Engineer: What chemical problem does this site pose?

Analyst: The target, a bacterial DUF305 domain-containing protein, offers a mostly helical surface where methionines, tryptophans and small aliphatic residues lie beside charged side chains. A binder has to cover the nonpolar parts without stranding those charges away from water. Every structure and outcome here comes from computation, not from experiment.

Engineer: The target sequence is MANAKQIANAVAGSYGKDAGDGLLKLLAGHWGAVKALTDSAKSKSVAGEDKAMNDLGMNAGAIAKFLAGANPNWKESDLDSALLMHGGDHRKQVDLMMSRAPKGEQGAAWTEMQHHMDMIADALADGIAKQFPDKAN

The starting binder, our first incumbent, is MTEEELEKLADEIAEELLAEAIKEIKEEAKKKGGDDDENYVIREVLRAALKINGIVIYLYLYYYLNYVDNN

Predicted structure:
């Protein structure tokens, strides 16, 4: 999946190929759990959705631990909480789509999910900026 | 559509969005007097790729649940 590779390659730019490869495996796990969530929702399997959400949570913890080990400005508990919230946003979006909720309600869920994703993106990039400051001052 | 077709669409969109973001990031780096290999470009590409993740996941959820046939 191209987006997972994009994220991993950017991390490799600051932390090297081994860190990028390690993160790529974890991001592939994230996508795998999202796929399981959507498969379960489509088959109307509540047990499958619950399992997929548990897998998302375990994967989020692994990602948070991996990233926190690389940068002291990336707090493991903060990353874990943000990634769990992001996973919860996915389930809310899936549930609204399956119930055919009004477009405005689905749009609001998208906006909130993207806001949480922007916060994660900003936190990670800002932590890199602190560890690897710009050369031209 | 098939699941494979959706994955290809998501990959194409992710690639296009990041290419556009990289152009903008490199343009801004030149205004600051940096070069393309500076820490600024590297971290801003990460920020963009993470924001693109939200878009690509939403597209995947929407199309998969509405347009992909289960095999």
């Amino acid at each position: 999946m191209a987006n997972a590779k994009q994220i991993a390659n950017a991390v490799a730019g600051s932390y090297g190929k081994d860190a990028g490869d390690g993160l790529l495996k974890l991001l592939a796990g994230h996508w795998g759990a999202v796929k399981a969530l959507t498969d379960s929702a489509k088959s109307k399997s509540v047990a499958g959705e619950d399992k997929a959400m548990n897998d998302l949570g375990m994967n989020a913890g692994a990602i948070a631990k991996f990233l926190a080990g690389a940068n002291p400005n990336w707090k493991e508990s903060d990353l874990d909480s943000a990634l769990l919230m992001h996973g919860g946003d996915h389930r809310k979006q899936v549930d609204l789509m399956m119930s055919r909720a009004p477009k405005g309600e689905q749009g609001a869920a998208w906006t909130e999910m993207q806001h949480h994703m922007d916060m994660i993106a900003d936190a990670l990039a800002d932590g890199i900026a602190k560890q690897f400051p710009d050369k031209a001052n | 559509m098939t699941e494979e077709e959706l994955e290809k669409l998501a990959d194409e969109i992710a690639e296009e969005l990041l290419a556009e973001a990289i152009k903008e990031i490199k343009e801004e780096a030149k205004k600051k007097g940096g070069d393309d290999d500076e820490n600024y470009v590297i971290r801003e590409v990460l920020r963009a790729a993470l924001k693109i993740n939200g878009i690509v996941i939403y597209l995947y959820l929407y199309y998969y649940l509405n347009y992909v046939d289960n095999n």

How does a mutant with Y40T, L50G, I57L and V68A compare?

Analyst: It is predicted to be severely damaging, with no reliable binding pose. In the incumbent, binder Leu50 meets target Ile7, Met117, Ala121 and Leu124, and binder Ile57 meets target Trp31 and His90. Glycine may weaken the second helix, but no single change can be blamed.

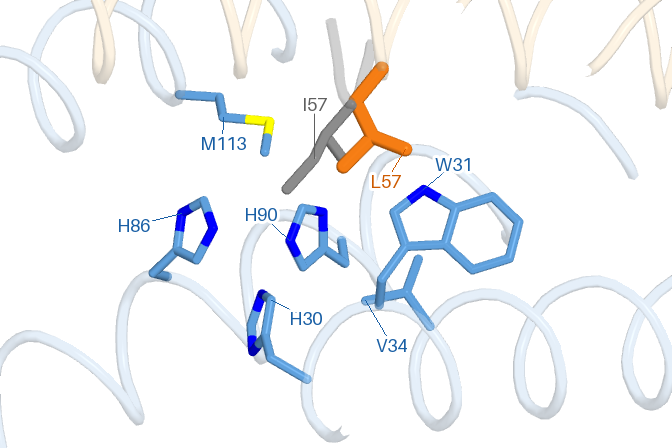
I57L near target Trp31 and His90, with the old side chain gray, the new one orange and target residues blue. In every panel, a dashed line is a polar contact in that particular model; the text counts only contacts that most of the models share.

Engineer: What about L46K, I55L, Y58M and L61A?

Analyst: These are computed to be highly unfavorable, and the pose is uncertain. Lysine puts a charge where binder Leu46 covered target Ala10 and Val11, while alanine shortens a side chain that reached target Gln93, Val94 and Met97. Either could be costly.

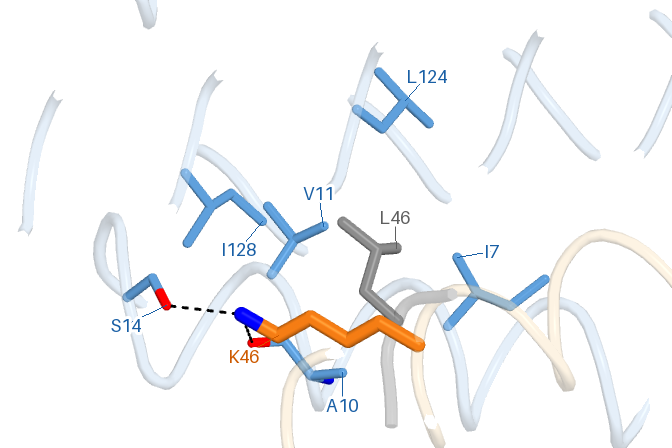
L46K beside target Ala10, Val11 and Leu124.

Engineer: And A14V, L18A, K32R and I42L?

Analyst: That mutant is predicted to be damaging. In the binder's first helix, Val14 loses a backbone hydrogen bond to target Gln6, and Ala18 only grazes that residue. Binder Arg32 gains a salt bridge to target Asp134, apparently too little to compensate.

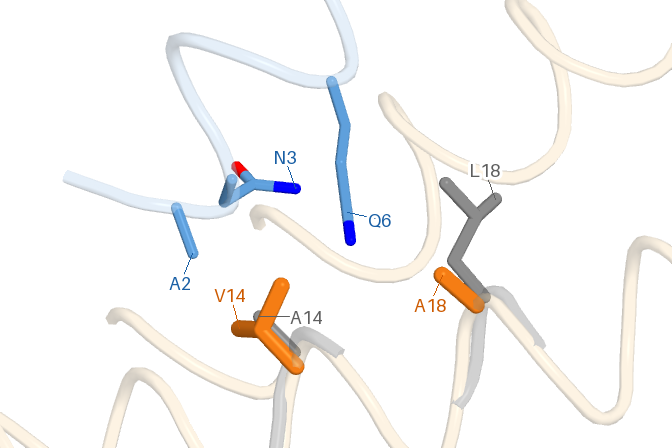
A14V and L18A beside target Ala2, Asn3 and Gln6.

Engineer: Suppose A14V comes with E7P, L46G and R47Y?

Analyst: The prediction is heavily damaging, without a dependable pose. Proline and glycine both tend to destabilize helices, and tyrosine cannot replace the salt bridges from binder Arg47 to target Asp122 and Asp126.

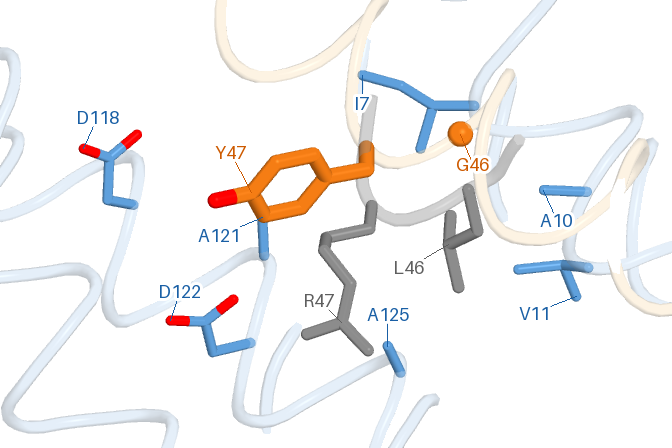
R47Y and L46G near target Val11, Ala121 and Asp122.

Engineer: What do E38Q, N39F, V45N and V56L do?

Analyst: They are computed to be very unfavorable. Binder Phe39 still touches target Phe132 but lacks asparagine's hydrogen bond to the target Pro133 backbone. Binder Arg43 also loses its salt bridge to target Asp134, so weaker polar attachment to this loop may contribute.

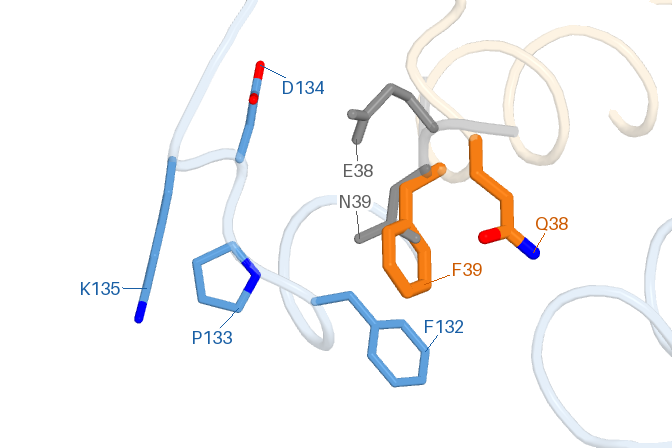
N39F and E38Q beside target Phe132, Pro133 and Asp134.

Engineer: How about E7W, A14V, R43F and Y60K?

Analyst: Together they are predicted to be badly damaging, and no convincing complex emerges. Phenylalanine removes the charge that binder Arg43 offered target Asp134, and lysine replaces the ring of binder Tyr60 beside target Trp31 and Lys35, possibly repelling the latter.

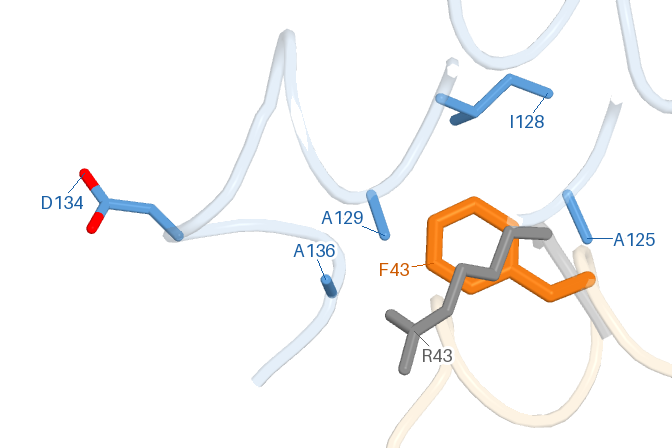
R43F near target Ile128, Ala129 and Asp134.

Engineer: What happens with L50A alone?

Analyst: It is predicted to be tolerated, about level with the incumbent, which keeps leucine. Binder Ala50 retains only target Ala121, but binder Leu46 picks up target Leu124. That neighbor may make up for the smaller side chain.

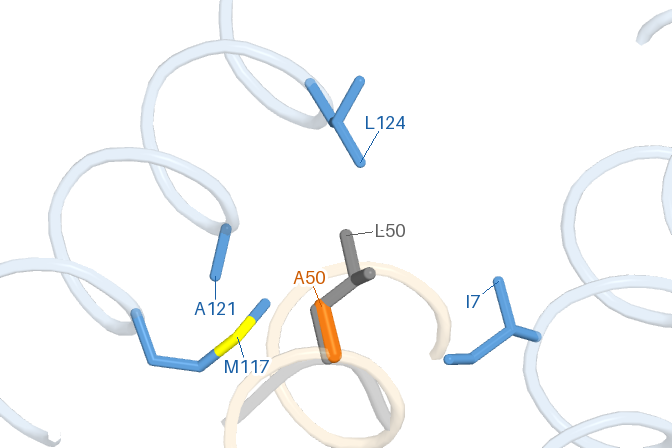
L50A facing target Ile7, Met117, Ala121 and Leu124.

Engineer: And R43K, V45Y, L46S and K51N?

Analyst: A strongly unfavorable result is computed, with no trustworthy pose. Serine offers little to the nonpolar patch under binder Leu46, and asparagine gives up the salt bridge from binder Lys51 to target Asp122.

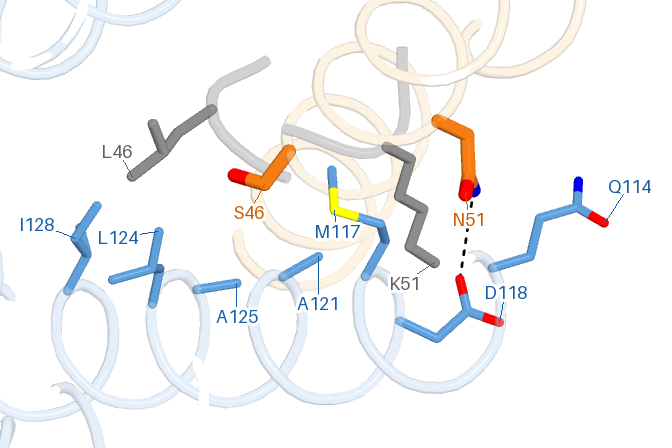
K51N and L46S near target Asp118, Ala121 and Leu124.

Engineer: What of E38G, K51A, N53Q and G54A?

Analyst: This set is predicted to be seriously damaging. Binder Ala51 loses lysine's links to target Gln114, Asp118 and Asp122. Binder Gln53 keeps a hydrogen bond to target Asn3 but leaves Ile7. Binder Ala54 settles against target Trp110 and Met117, though its methyl group could crowd a close approach.

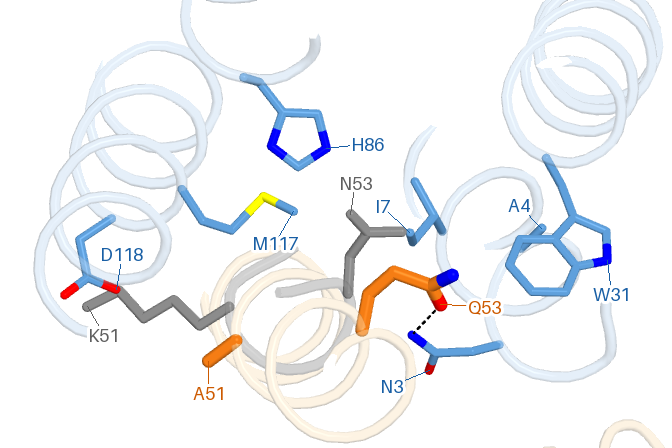
N53Q and K51A near target Asn3, Met117 and Asp118.

Engineer: How do L18F, D35E, D36N and L61M fare?

Analyst: They are predicted to be advantageous, and all four enter the incumbent. Binder Met61 trades leucine's contacts with target Val94 and Met97 for Val34, Thr38 and His90, keeping Gln93. Its flexible chain may fit better between these helices. Binder Phe18 stays on target Gln6, and the two loop changes make no lasting contact. None is isolated, so the credit is shared.

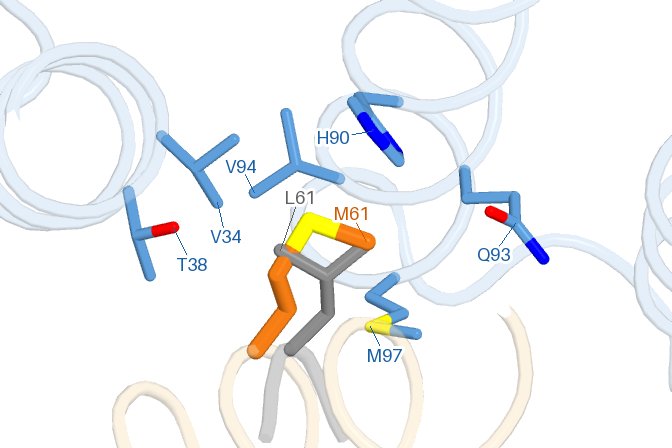
L61M among target Val34, Thr38, His90 and Gln93.

Engineer: What about I57T, in the second helix?

Analyst: It is computed to be favorable and is carried forward. Binder Thr57 keeps target Trp31 and His90 while releasing Val34. A smaller, more polar group may suit the histidine's surroundings, although no new hydrogen bond appears there. Elsewhere, contacts are both gained and lost, so the cause is uncertain.

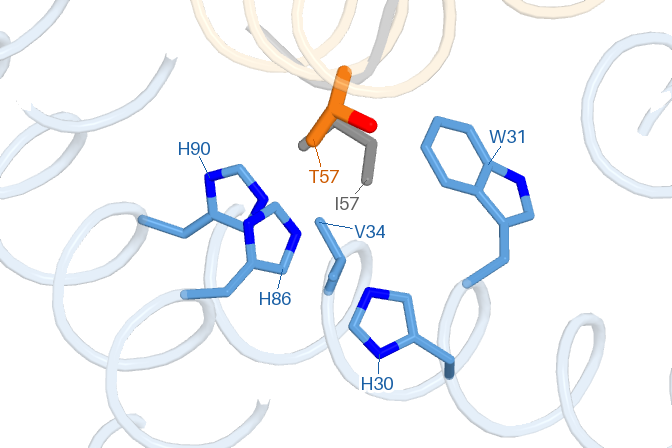
I57T beside target Trp31, Val34 and His90.

Engineer: And D11N, in the first helix?

Analyst: The prediction is neutral, so aspartate stays. Both binder side chains hydrogen-bond to the backbone of target Met1 and Ala2, suggesting that the charge is dispensable.

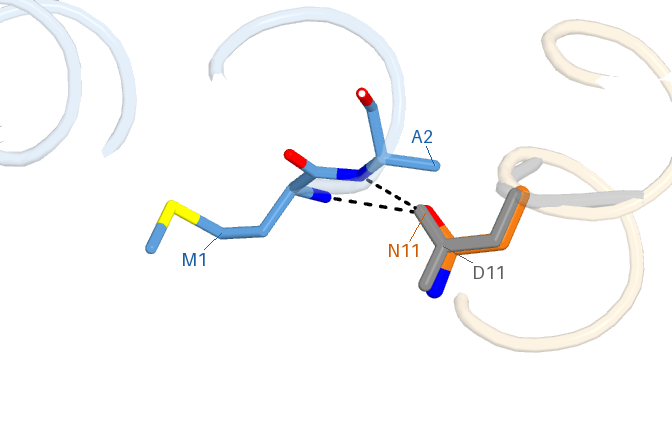
D11N beside target Met1 and Ala2.

Engineer: What comes of Y40D, L46F, R47L and L50Y?

Analyst: They are computed to be deeply unfavorable, leaving the pose unresolved. Aromatic rings may overfill the space that binder Leu46 and Leu50 share around target Ile7 and Leu124. The salt bridges of binder Arg47 also become impossible, and binder Asp40 could repel target Asp134.

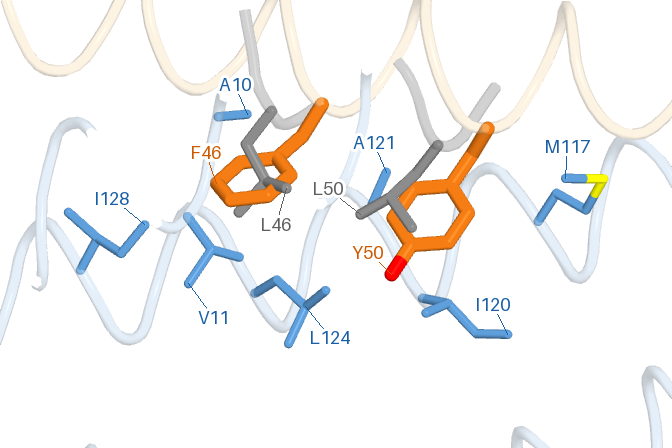
L46F and L50Y near target Val11, Met117 and Leu124.

Engineer: And Y40F by itself?

Analyst: That is predicted to be tolerated, with no real gain, and tyrosine remains. Binder Tyr40 rests on target Asp134, whereas phenylalanine only brushes it, so the hydroxyl seems to matter little.

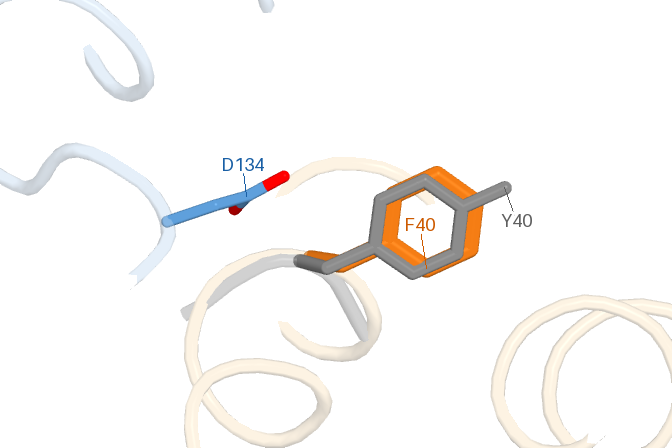
Y40F beside target Asp134.

Engineer: How about N39D, R47S, Y58R and M61P?

Analyst: The mutant is predicted to be sharply damaging. Binder Ser47 loses the salt bridges to target Asp122 and Asp126. Binder Pro61 retains only target Thr38 and Gln93 and probably distorts its helix. Binder Arg58 finds new hydrogen bonds, including one to target Gln114, but abandons Met97.

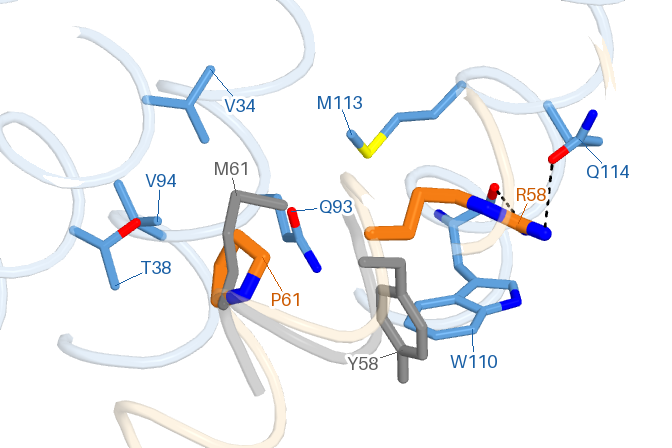
M61P and Y58R near target Thr38, Gln93, Trp110 and Gln114.

Engineer: What about K23A, K32R, N39E and I42K?

Analyst: These are computed to be favorable, and the incumbent takes all four. Binder Arg32 forms a salt bridge to target Asp134, and binder Lys42 adds a hydrogen bond to the target Gly13 backbone, which isoleucine merely touched. Binder Glu39 lies against target Phe132 and Asp134 but loses the bond to Pro133, while binder Ala23 stays off the interface. The new polar links plausibly help, though K32R also appeared in a losing mutant.

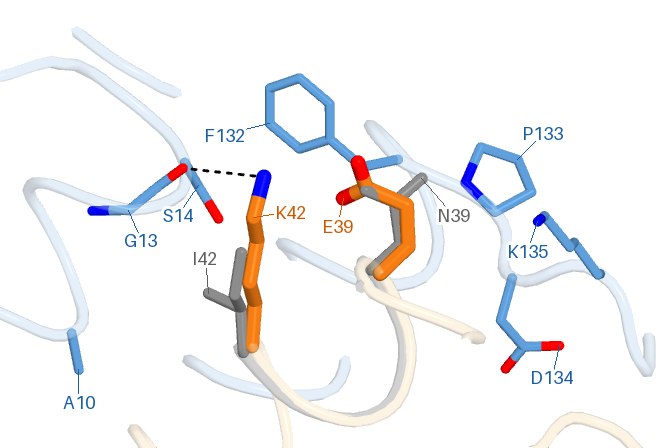
N39E and I42K near target Gly13, Phe132 and Asp134.

Engineer: And R32Q, M61F, Y62D and V68I?

Analyst: That combination is predicted to be damaging. Binder Gln32 drops the bridge to target Asp134. The rigid ring of binder Phe61 shifts toward target Trp31 and Lys35, leaving His90, Gln93 and Val94, and binder Asp62 sets a charge against nonpolar target Met97.

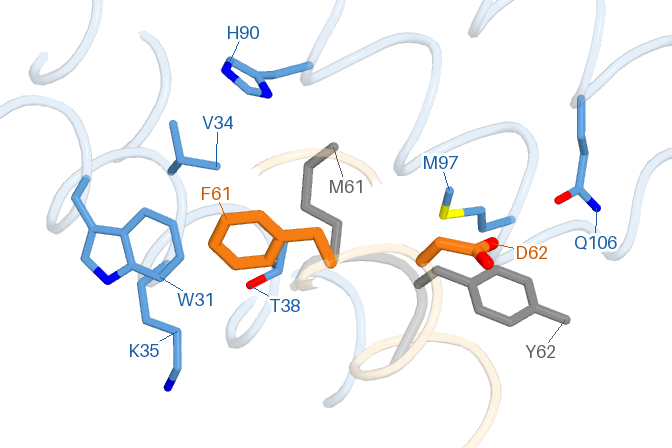
M61F and Y62D near target Trp31, Thr38 and Met97.

Engineer: What do F18A, E39A, L50K and K51S give?

Analyst: They are computed to be markedly unfavorable. Binder Lys50 brings a charge among target Met117, Ile120 and Ala121 and loses Ile7 and Leu124. Binder Ser51 hydrogen-bonds to target Gln114 and Asp118 but forfeits the Asp122 salt bridge, and binder Ala39 leaves target Phe132.

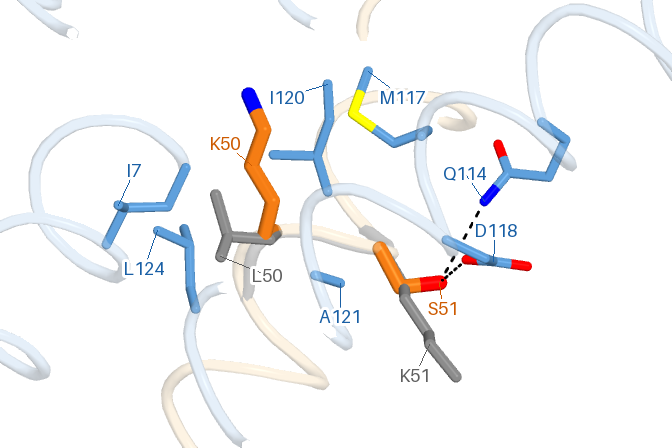
L50K and K51S near target Met117, Asp118 and Ala121.

Engineer: And R43Q on its own?

Analyst: It is predicted to be damaging. Binder Gln43 still lies on target Ile128 and Ala129 but cannot form the salt bridge to Asp134, and binder Lys51 also loses its links to target Gln114 and Asp122. Arginine's charge therefore appears to matter.

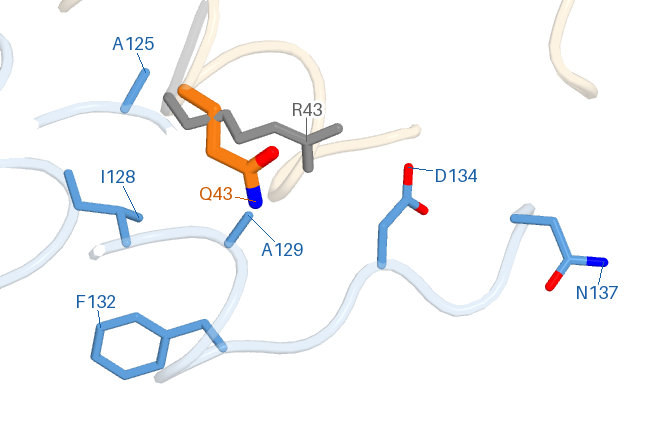
R43Q near target Ile128, Ala129 and Asp134.

Engineer: Which design is best overall?

Analyst: The incumbent carrying L18F, K23A, K32R, D35E, D36N, N39E, I42K, I57T and L61M. It is predicted to be far better than the start, with a confidently modelled interface.

Its sequence is MTEEELEKLADEIAEELFAEAIAEIKEEAKKRGGENDEEYVKREVLRAALKINGIVTYLYMYYYLNYVDNN

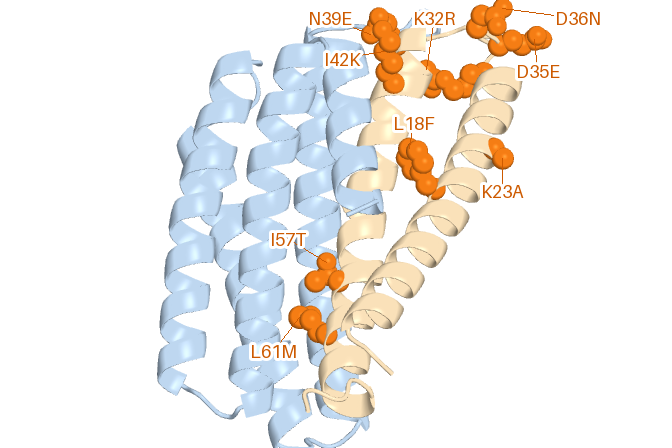
The final complex, with the target pale blue, the binder pale orange and side chains that differ from the start as orange spheres.

Engineer: What does this target want from a binder?

Analyst: The predictions favor a long helix that combines nonpolar packing with positive charges. Binder Leu46 and Leu50 cover the patch around target Ile7, Val11 and Leu124, although alanine suffices at 50. Further along, the binder's small Thr57 sits by target Trp31 and His90, its flexible Met61 by target Val34 and Val94, and its Tyr58, Tyr62 and Leu65 on target Met97.

For the target's aspartates, the predictions favor binder Arg43 and Arg32 at Asp134, binder Arg47 at Asp122 and Asp126, and binder Lys51 at Asp122. Binder Lys42 supplies a hydrogen bond to the target backbone.

They disfavor removing those positive charges, placing charges or large rings at binder positions 46 and 50, and introducing proline or glycine into the helices. Most of those warnings rest on grouped changes, so the clearest single lessons are the predicted preferences for arginine over glutamine at binder position 43 and threonine over isoleucine at 57.